# Substitutions in a nanobody against a *Flavobacterium* response regulator

The target is a response regulator from an unclassified *Flavobacterium*, and the binder is a nanobody. Both are numbered sequentially from the first residue shown.

Target sequence: NNIQVDLTAGQIFNVLVVDDNSINQLITKKIIEKYNYKCTVVDSGLAALEMLDTLQFDVILMDINMPVMNGFETTRRIRRKGINTSIIALTAFDKEEISEEAIAAGINDILIKPFAPALLVKTINQLIYKVAEGPLV

Starting nanobody: QVQLAETGGGLVQPGGARTLSCAASESISSFSGMGWYRQAPGKPRELVAEIYLDGYKEYGDSLKGRFTISRDNAANTVNLQMNNLAPEDTALYYCNAKRSRGYKSYSYWGQGTQVTVSS

The predicted pose of the binder on its target:
């Protein structure tokens, strides 16, 4: 009785965008939604932590340069909560300069601003499908 | 130069209560979070409680429900109310404050205040 139905068909993957800049929020949200993801935007690390207490997401886009509590500190707090959602750091900082701190904080991938929309979507897809292809699938 | 000063430690009987206070040399609103850690002899330092700038609170797993963290902006202090204390709560309690600049995070510590619960 095995109909060829993708059980994930109709499930919309959810992306959480954490960025304190409203223009960046708008641009990123439009890219994400154009590629058929659901996008939730928060404007701070603290707002992200509060959201993650009640909601689950498939990937988090984390702006690093945020005032008072940056994206690395936010990520460390997320991981301390036991949340293992994939996190892509979005940053204008040099990748080599921040790599050690990104790894220590628990960041899964880094995108350097400015980035092409296609690269953002490709990076999201790699993290979503990488988890789905885990060794026990 | 950030200075954090803890007060309120001392000897307490089992089942008793204590309030620890941490005064900061700068406005407590300049930190992304402030809180309390503790370290018993021979054990690693562990989170007790942390309060973020907008009032969101986190507690160590085994301490939730007995301890309450709060911020007093007028006194420029962060306070830890500890209830129903037991000998296993005996430790040196440290105030901690954190803030970020760019991609770097900075952490500041007080000298600690001893809380001793008689067995």
């Amino acid at each position: 009785n095995n109909i060829q139905v993708d059980l994930t068909a109709g499930q919309i993957f959810n992306v959480l965008v954490v960025d304190d800049n409203s223009i960046n929020q708008l641009i990123t949200k439009k890219i994400i939604e154009k590629y058929n993801y659901k996008c939730t935007v928060v404007d701070s690390g603290l707002a992200a932590l509060e959201m993650l207490d009640t909601l689950q997401f498939d990937v988090i886009l984390m702006d690093i340069n945020m005032p008072v509590m940056n994206g690395f500190e936010t990520t460390r707090r997320i991981r301390r909560k036991g949340i293992n959602t994939s996190i892509i750091a979005l940053t204008a900082f040099d990748k080599e300069e921040i790599s050690e701190e990104a790894i220590a904080a628990g960041i899964n991938d880094i995108l350097i601003k400015p980035f092409a929309p296609a690269l953002l979507v490709k990076t999201i897809n790699q993290l979503i499908y990488k988890v789905a292809e885990g060794p026990l699938v | 130069q950030v200075q954090l000063a803890e007060t309120g430690g001392g000897l307490v009987q089992p089942g008793g209560a204590r309030t620890l206070s941490c005064a900061a040399s700068e406005s407590i609103s300049s930190f992304s979070g402030m809180g309390w850690y503790r370290q018993a002899p021979g054990k690693p330092r562990e989170l007790v409680a942390e309060i973020y700038l907008d009032g969101y609170k986190e507690y160590g797993d085994s301490l939730k429900g007995r301890f309450t963290i709060s911020r007093d902006n007028a006194a420029n202090t962060v306070n830890l109310q500890m209830n129903n204390l037991a000998p296993e709560d005996t430790a040196l309690y440290y105030c901690n404050a954190k803030r970020s600049r760019g991609y770097k995070s900075y952490s500041y510590w007080g000298q600690g205040t001893q809380v001793t619960v008689s067995s």

All structures and binding outcomes described here are computed by a prediction model, and none has been measured in a laboratory.

## Aspartate in place of Glu58

The first candidate carries aspartate in place of Glu58, in the binder's CDR2. It is predicted to bind more tightly than the starting design and becomes the incumbent. The contacts do not explain why. Glu58 forms a salt bridge with the target's Arg80, whereas the shorter Asp58 has no steady target contact in this model. The only gain is nearby, where the binder's Asp54 now packs against the target's Leu49.

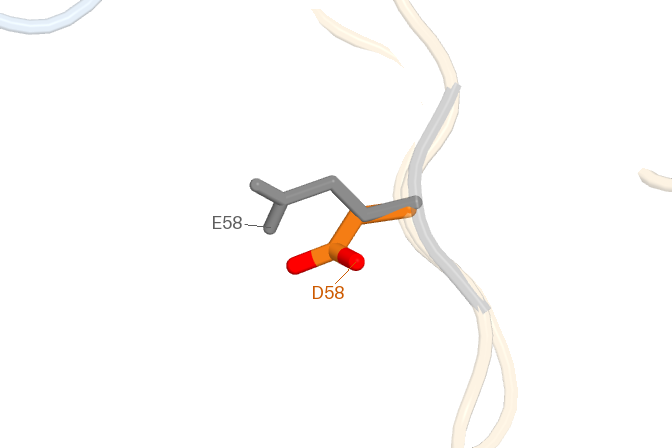
Aspartate (orange) in place of the binder's Glu58 (gray), with the old binder laid onto the new pose and no target residue close enough to be drawn. These views use one predicted model apiece and draw its polar contacts as dashes; the description keeps to bonds found in a majority of the models.

## Serine in place of Lys98

Next comes serine in place of Lys98, at the start of CDR3. This candidate is predicted to bind more tightly than the incumbent and replaces it. Lys98 makes no steady contact, while Ser98 hydrogen-bonds to the target's Arg77. Losing a positive charge close to that arginine probably helps. The whole pose also shifts: the binder's Glu50 gains a salt bridge with Arg77, and its Tyr37 and Leu47 now meet Arg80, while Ser100 loses a backbone hydrogen bond with the target's Val68. The benefit may therefore not belong to residue 98 alone.

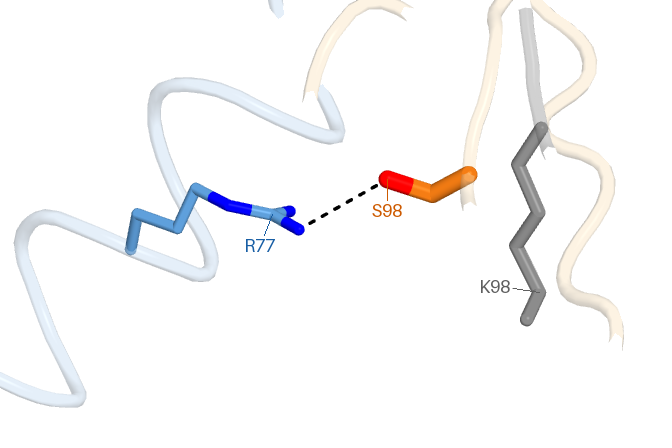
Serine in place of the binder's Lys98, with the target's Arg77.

## Threonine in place of Gly102

This candidate has threonine in place of Gly102, in the middle of CDR3. It is predicted to bind much more weakly, so the incumbent stays. Gly102 has no side chain, and its backbone hydrogen-bonds to the target's Asn70. With threonine, the model no longer settles on a reliable placement for the binder, so there are no new contacts to interpret. A likely reason is that this tight spot has little room for a side chain.

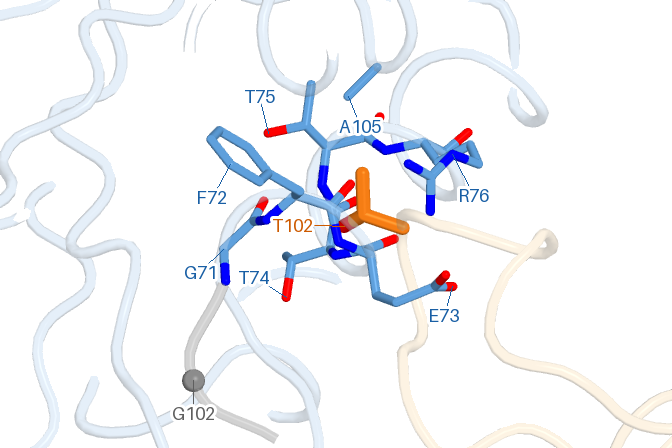
Threonine in place of the binder's Gly102, laid onto the earlier design's pose, with target residues including Asn70's neighbors Gly71 and Phe72, and Glu73 and Arg76.

## Asparagine in place of Asp54

Asparagine in place of Asp54, in CDR2, gives a candidate that is predicted to bind more tightly, and it becomes the new incumbent. Both side chains pack against the target's Leu46. The difference is charge: Asp54 sits close to the target's own Glu50, another negative residue, and neutral asparagine presumably relieves that repulsion while keeping nearly the same shape.

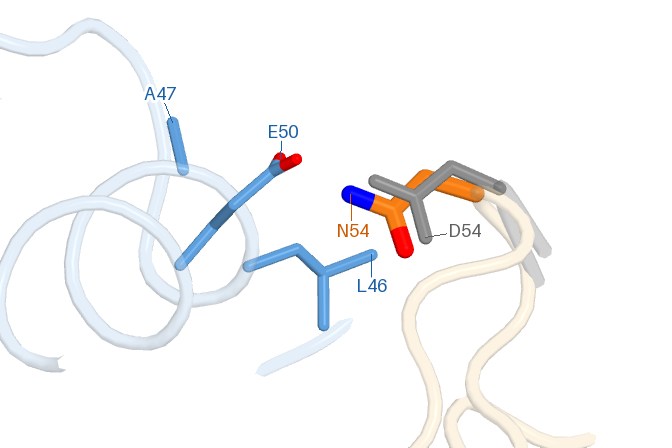
Asparagine in place of the binder's Asp54, with the target's Leu46, Ala47 and Glu50.

## Asparagine in place of Ser105

Here asparagine takes the place of Ser105, late in CDR3. The candidate is predicted to bind much more weakly, and the incumbent holds. Ser105 hydrogen-bonds to the target's Glu73 and Arg76. Asn105 loses both bonds, reaching Asn70 and Glu101 instead and packing against Glu73. The new contacts evidently do not compensate in the model, perhaps because the site suits a smaller side chain.

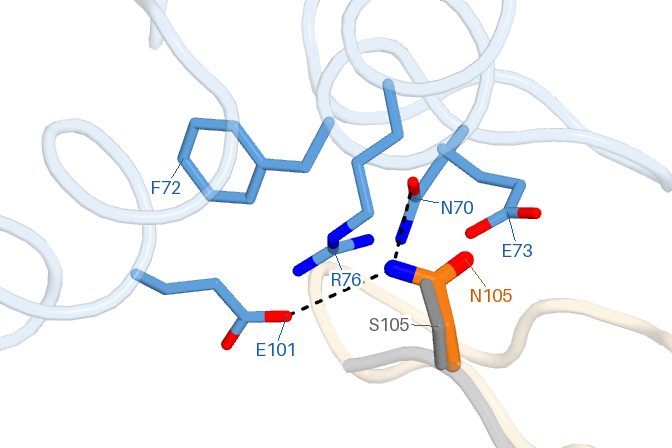
Asparagine in place of the binder's Ser105, with the target's Asn70, Phe72, Glu73, Arg76 and Glu101.

## Valine in place of Leu53 and valine in place of Ser100

Two substitutions arrive together: valine in place of Leu53 in CDR2, and valine in place of Ser100 in CDR3. The pair is predicted to bind more weakly than the incumbent, which is retained. Leu53 packs against the target's Val68, and the shorter valine makes only slight contact there. Ser100 hydrogen-bonds through its side chain to the backbone of the target's Asn70. Val100 cannot, though it packs more widely, across Val68, Met69, Asn70 and Glu73. That lost polar contact may matter, but this candidate cannot divide the blame between the two positions.

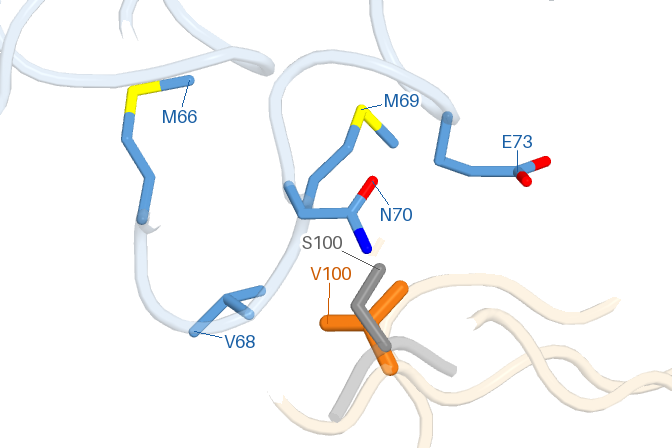
Valine in place of the binder's Ser100, with the target's Met66, Val68, Met69, Asn70 and Glu73.

## Leucine in place of Tyr52 and isoleucine in place of Tyr103

Another pair follows: leucine in place of Tyr52 in CDR2, and isoleucine in place of Tyr103 in CDR3. The candidate is predicted to bind more tightly and becomes the incumbent, despite making fewer contacts. Tyr52 packs against the target's Leu46, Leu49, Met69 and Arg77 and hydrogen-bonds to Arg77 and Arg80; Leu52 keeps only Leu46 and Met69. Tyr103 packs against Phe72, Phe93, Glu97 and Ile98 and hydrogen-bonds to Glu97; Ile103 packs against Ile64 and Phe93, and its backbone still hydrogen-bonds to Asn70. Aliphatic side chains may simply suit these largely nonpolar neighbors. Which substitution helps more is unknown.

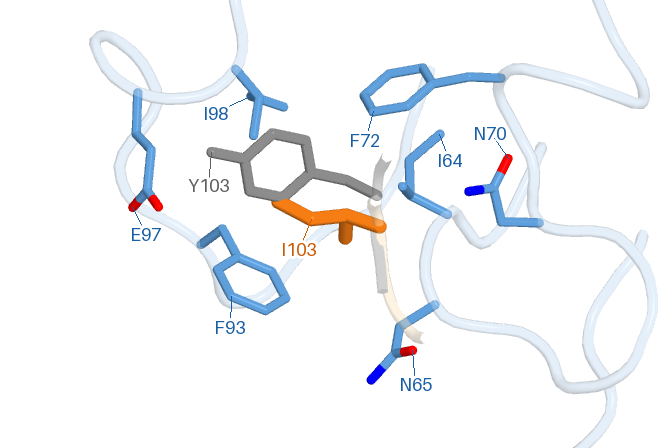
Isoleucine in place of the binder's Tyr103, with the target's Ile64, Asn65, Asn70, Phe72, Phe93, Glu97 and Ile98.

## Alanine in place of Ser100

Alanine in place of Ser100 now tests that position alone. The candidate is predicted to bind more weakly, leaving the incumbent in place. Alanine has no hydroxyl, so the side-chain hydrogen bond to the backbone of the target's Asn70 disappears, as does the packing on Met69. A backbone hydrogen bond with Val68 forms, but one from the binder's Lys104 to Asn70 is lost. The missing hydroxyl is the likeliest cause.

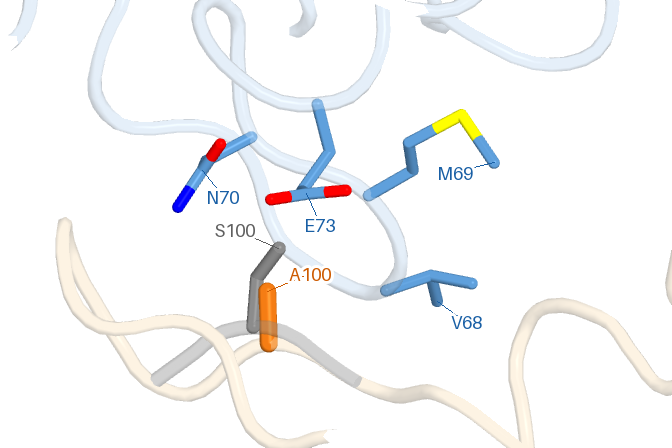
Alanine in place of the binder's Ser100, with the target's Val68, Met69, Asn70 and Glu73.

## Aspartate in place of Glu50

This candidate has aspartate in place of the binder's Glu50, in CDR2. It is predicted to bind more weakly, and the incumbent stays. The charge is unchanged, and both residues form salt bridges with the target's Arg77 and Arg80. Aspartate is shorter, though, and may hold the two arginines less comfortably. Nearby, the binder's Ser105 trades its contacts with Glu73 for a hydrogen bond to Arg76.

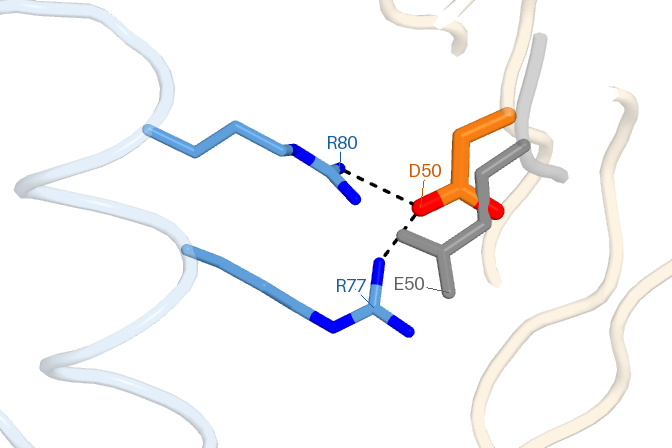
Aspartate in place of the binder's Glu50, with the target's Arg77 and Arg80.

## Asparagine in place of Ser105, on the newer incumbent

Asparagine in place of Ser105 returns, now beside Leu52 and Ile103. Again the candidate is predicted to bind more weakly than the incumbent, though the drop is less severe than before. Ser105 hydrogen-bonds to the target's Asn70 and Glu73; Asn105 keeps the bond to Asn70 and the packing on Glu73 but loses the bond to Glu73. The backbone hydrogen bond from Lys104 to Asn70 goes too. As before, the extra bulk is a plausible culprit.

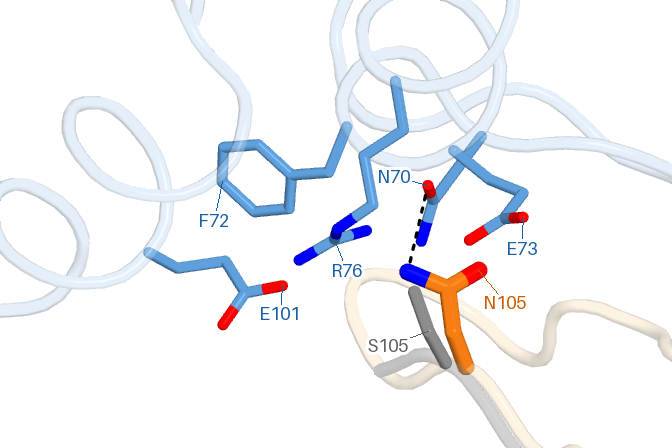
Asparagine in place of the binder's Ser105 in the newer incumbent, with the target's Asn70, Phe72, Glu73, Arg76 and Glu101.

## Isoleucine in place of Gly102

With isoleucine in place of Gly102, the candidate is predicted to bind much more weakly, and the incumbent is kept. As with threonine, the model finds no dependable placement, so the fate of the backbone hydrogen bond to the target's Asn70 cannot be read. One side chain is polar and the other greasy, which suggests that bulk, rather than polarity, is the problem.

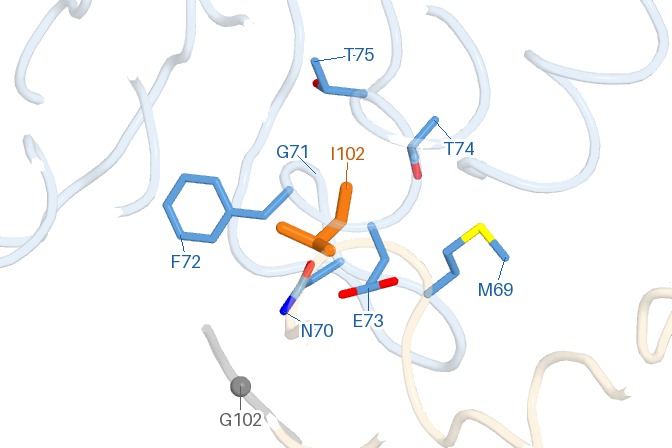
Isoleucine in place of the binder's Gly102, laid onto the earlier design's pose, with target residues including Met69, Asn70, Phe72 and Glu73.

## Tyrosine in place of Glu50

Tyrosine in place of the binder's Glu50 yields a candidate that is predicted to bind much more weakly, so the incumbent remains. Glu50 bridges the target's Arg77 and Arg80. Tyrosine carries no negative charge to pair with them, which probably accounts for much of the loss, although the model gives no trustworthy pose to confirm it.

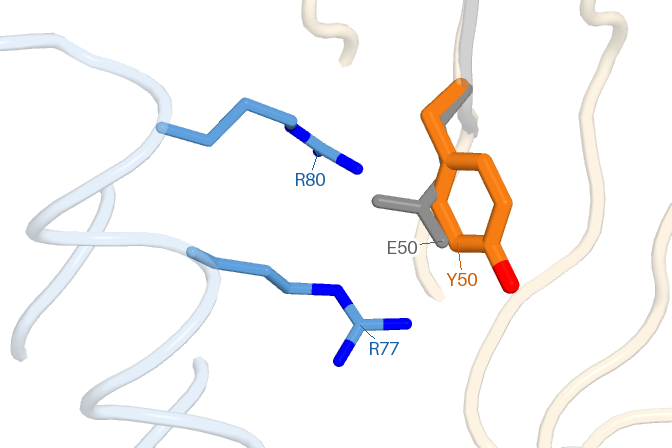
Tyrosine in place of the binder's Glu50, laid onto the earlier design's pose, with the target's Arg77 and Arg80.

## Histidine in place of Tyr56

Histidine in place of Tyr56, in CDR2, is predicted to bind about as tightly as the incumbent, which is kept. The contacts agree: both side chains pack against the target's Leu49, Glu50 and Asp53 and hydrogen-bond to Asp53 and Lys81. Either ring seems able to do this job.

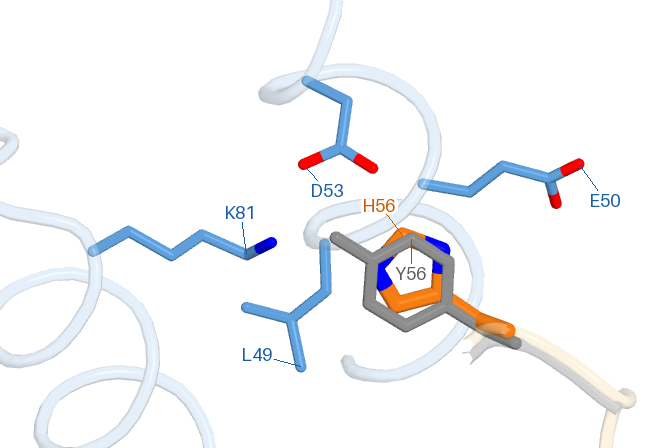
Histidine in place of the binder's Tyr56, with the target's Leu49, Glu50, Asp53 and Lys81.

## Asparagine in place of Ser100

The candidate with asparagine in place of Ser100 is predicted to bind more weakly, and the incumbent stands. Asn100 retains the side-chain hydrogen bond to the backbone of the target's Asn70 and the packing on Met69 and Asn70, and adds packing on Glu73. What disappears is the backbone hydrogen bond from Lys104 to Asn70. A polar group is therefore not enough here; size probably counts as well.

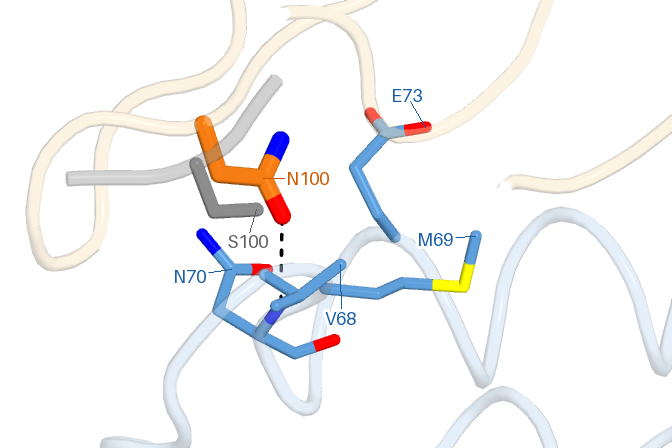
Asparagine in place of the binder's Ser100, with the target's Val68, Met69, Asn70 and Glu73.

## Methionine in place of Tyr56

Methionine in place of Tyr56 is predicted to bind about as tightly as the incumbent, which again stays. Met56 still packs against the target's Leu49 and Glu50 but gives up Asp53 and both hydrogen bonds, while the binder's Leu52 gains packing on Arg77. Those hydrogen bonds, at the edge of the paratope, appear to add little to the prediction.

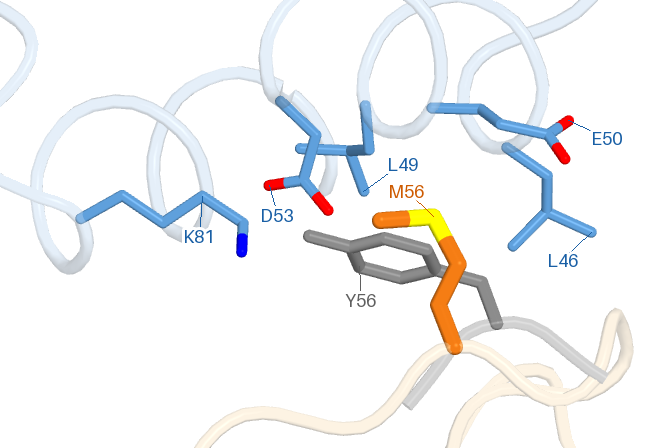
Methionine in place of the binder's Tyr56, with the target's Leu46, Leu49, Glu50, Asp53 and Lys81.

## The best design

The best design overall is the candidate that introduced Leu52 and Ile103, which also carries Asn54, Asp58 and Ser98. It is predicted to bind far more tightly than the starting nanobody, through a confidently modelled interface. In this complex Asp58 does form a salt bridge with the target's Arg80.

Best nanobody: QVQLAETGGGLVQPGGARTLSCAASESISSFSGMGWYRQAPGKPRELVAEILLNGYKDYGDSLKGRFTISRDNAANTVNLQMNNLAPEDTALYYCNASRSRGIKSYSYWGQGTQVTVSS

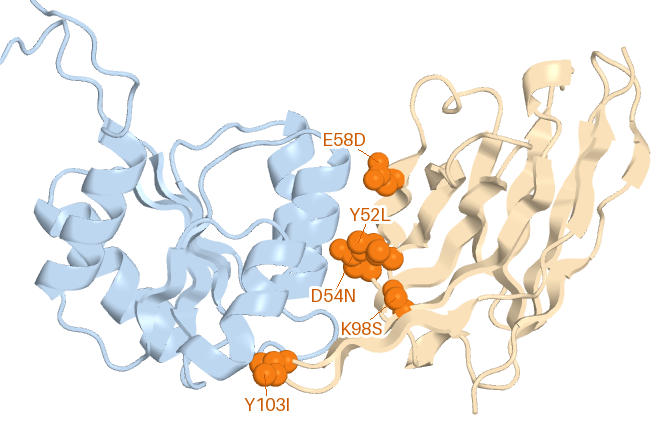
The whole final complex, with the target in pale blue, the binder in pale orange, and the side chains that differ from the start as orange spheres.

## What this target wants from a binder

The predictions favor a small, polar CDR3 around the target's Asn70. Serine at 100 outperforms alanine and asparagine, and serine at 105 outperforms asparagine in both settings. Position 102 favors glycine; both bulkier residues tried there are heavily penalized.

Beside this loop, the target's Arg77 and Arg80 favor a negative charge, best supplied by glutamate at binder position 50. Length preferences are local, since aspartate is favored at 58. Serine is favored over lysine at 98, near Arg77, while neutral asparagine is favored over aspartate at 54, near the target's Glu50.

The nonpolar patches around Leu46 and Met69, and around Ile64 and Phe93, appear to accept leucine at 52 and isoleucine at 103, though these were tested only together. Position 56 is tolerant. The predictions advise against bulk at 102, larger side chains at 100 and 105, loss of charge at 50, and like charges facing each other. A longer list of contacts is no guarantee of tighter predicted binding.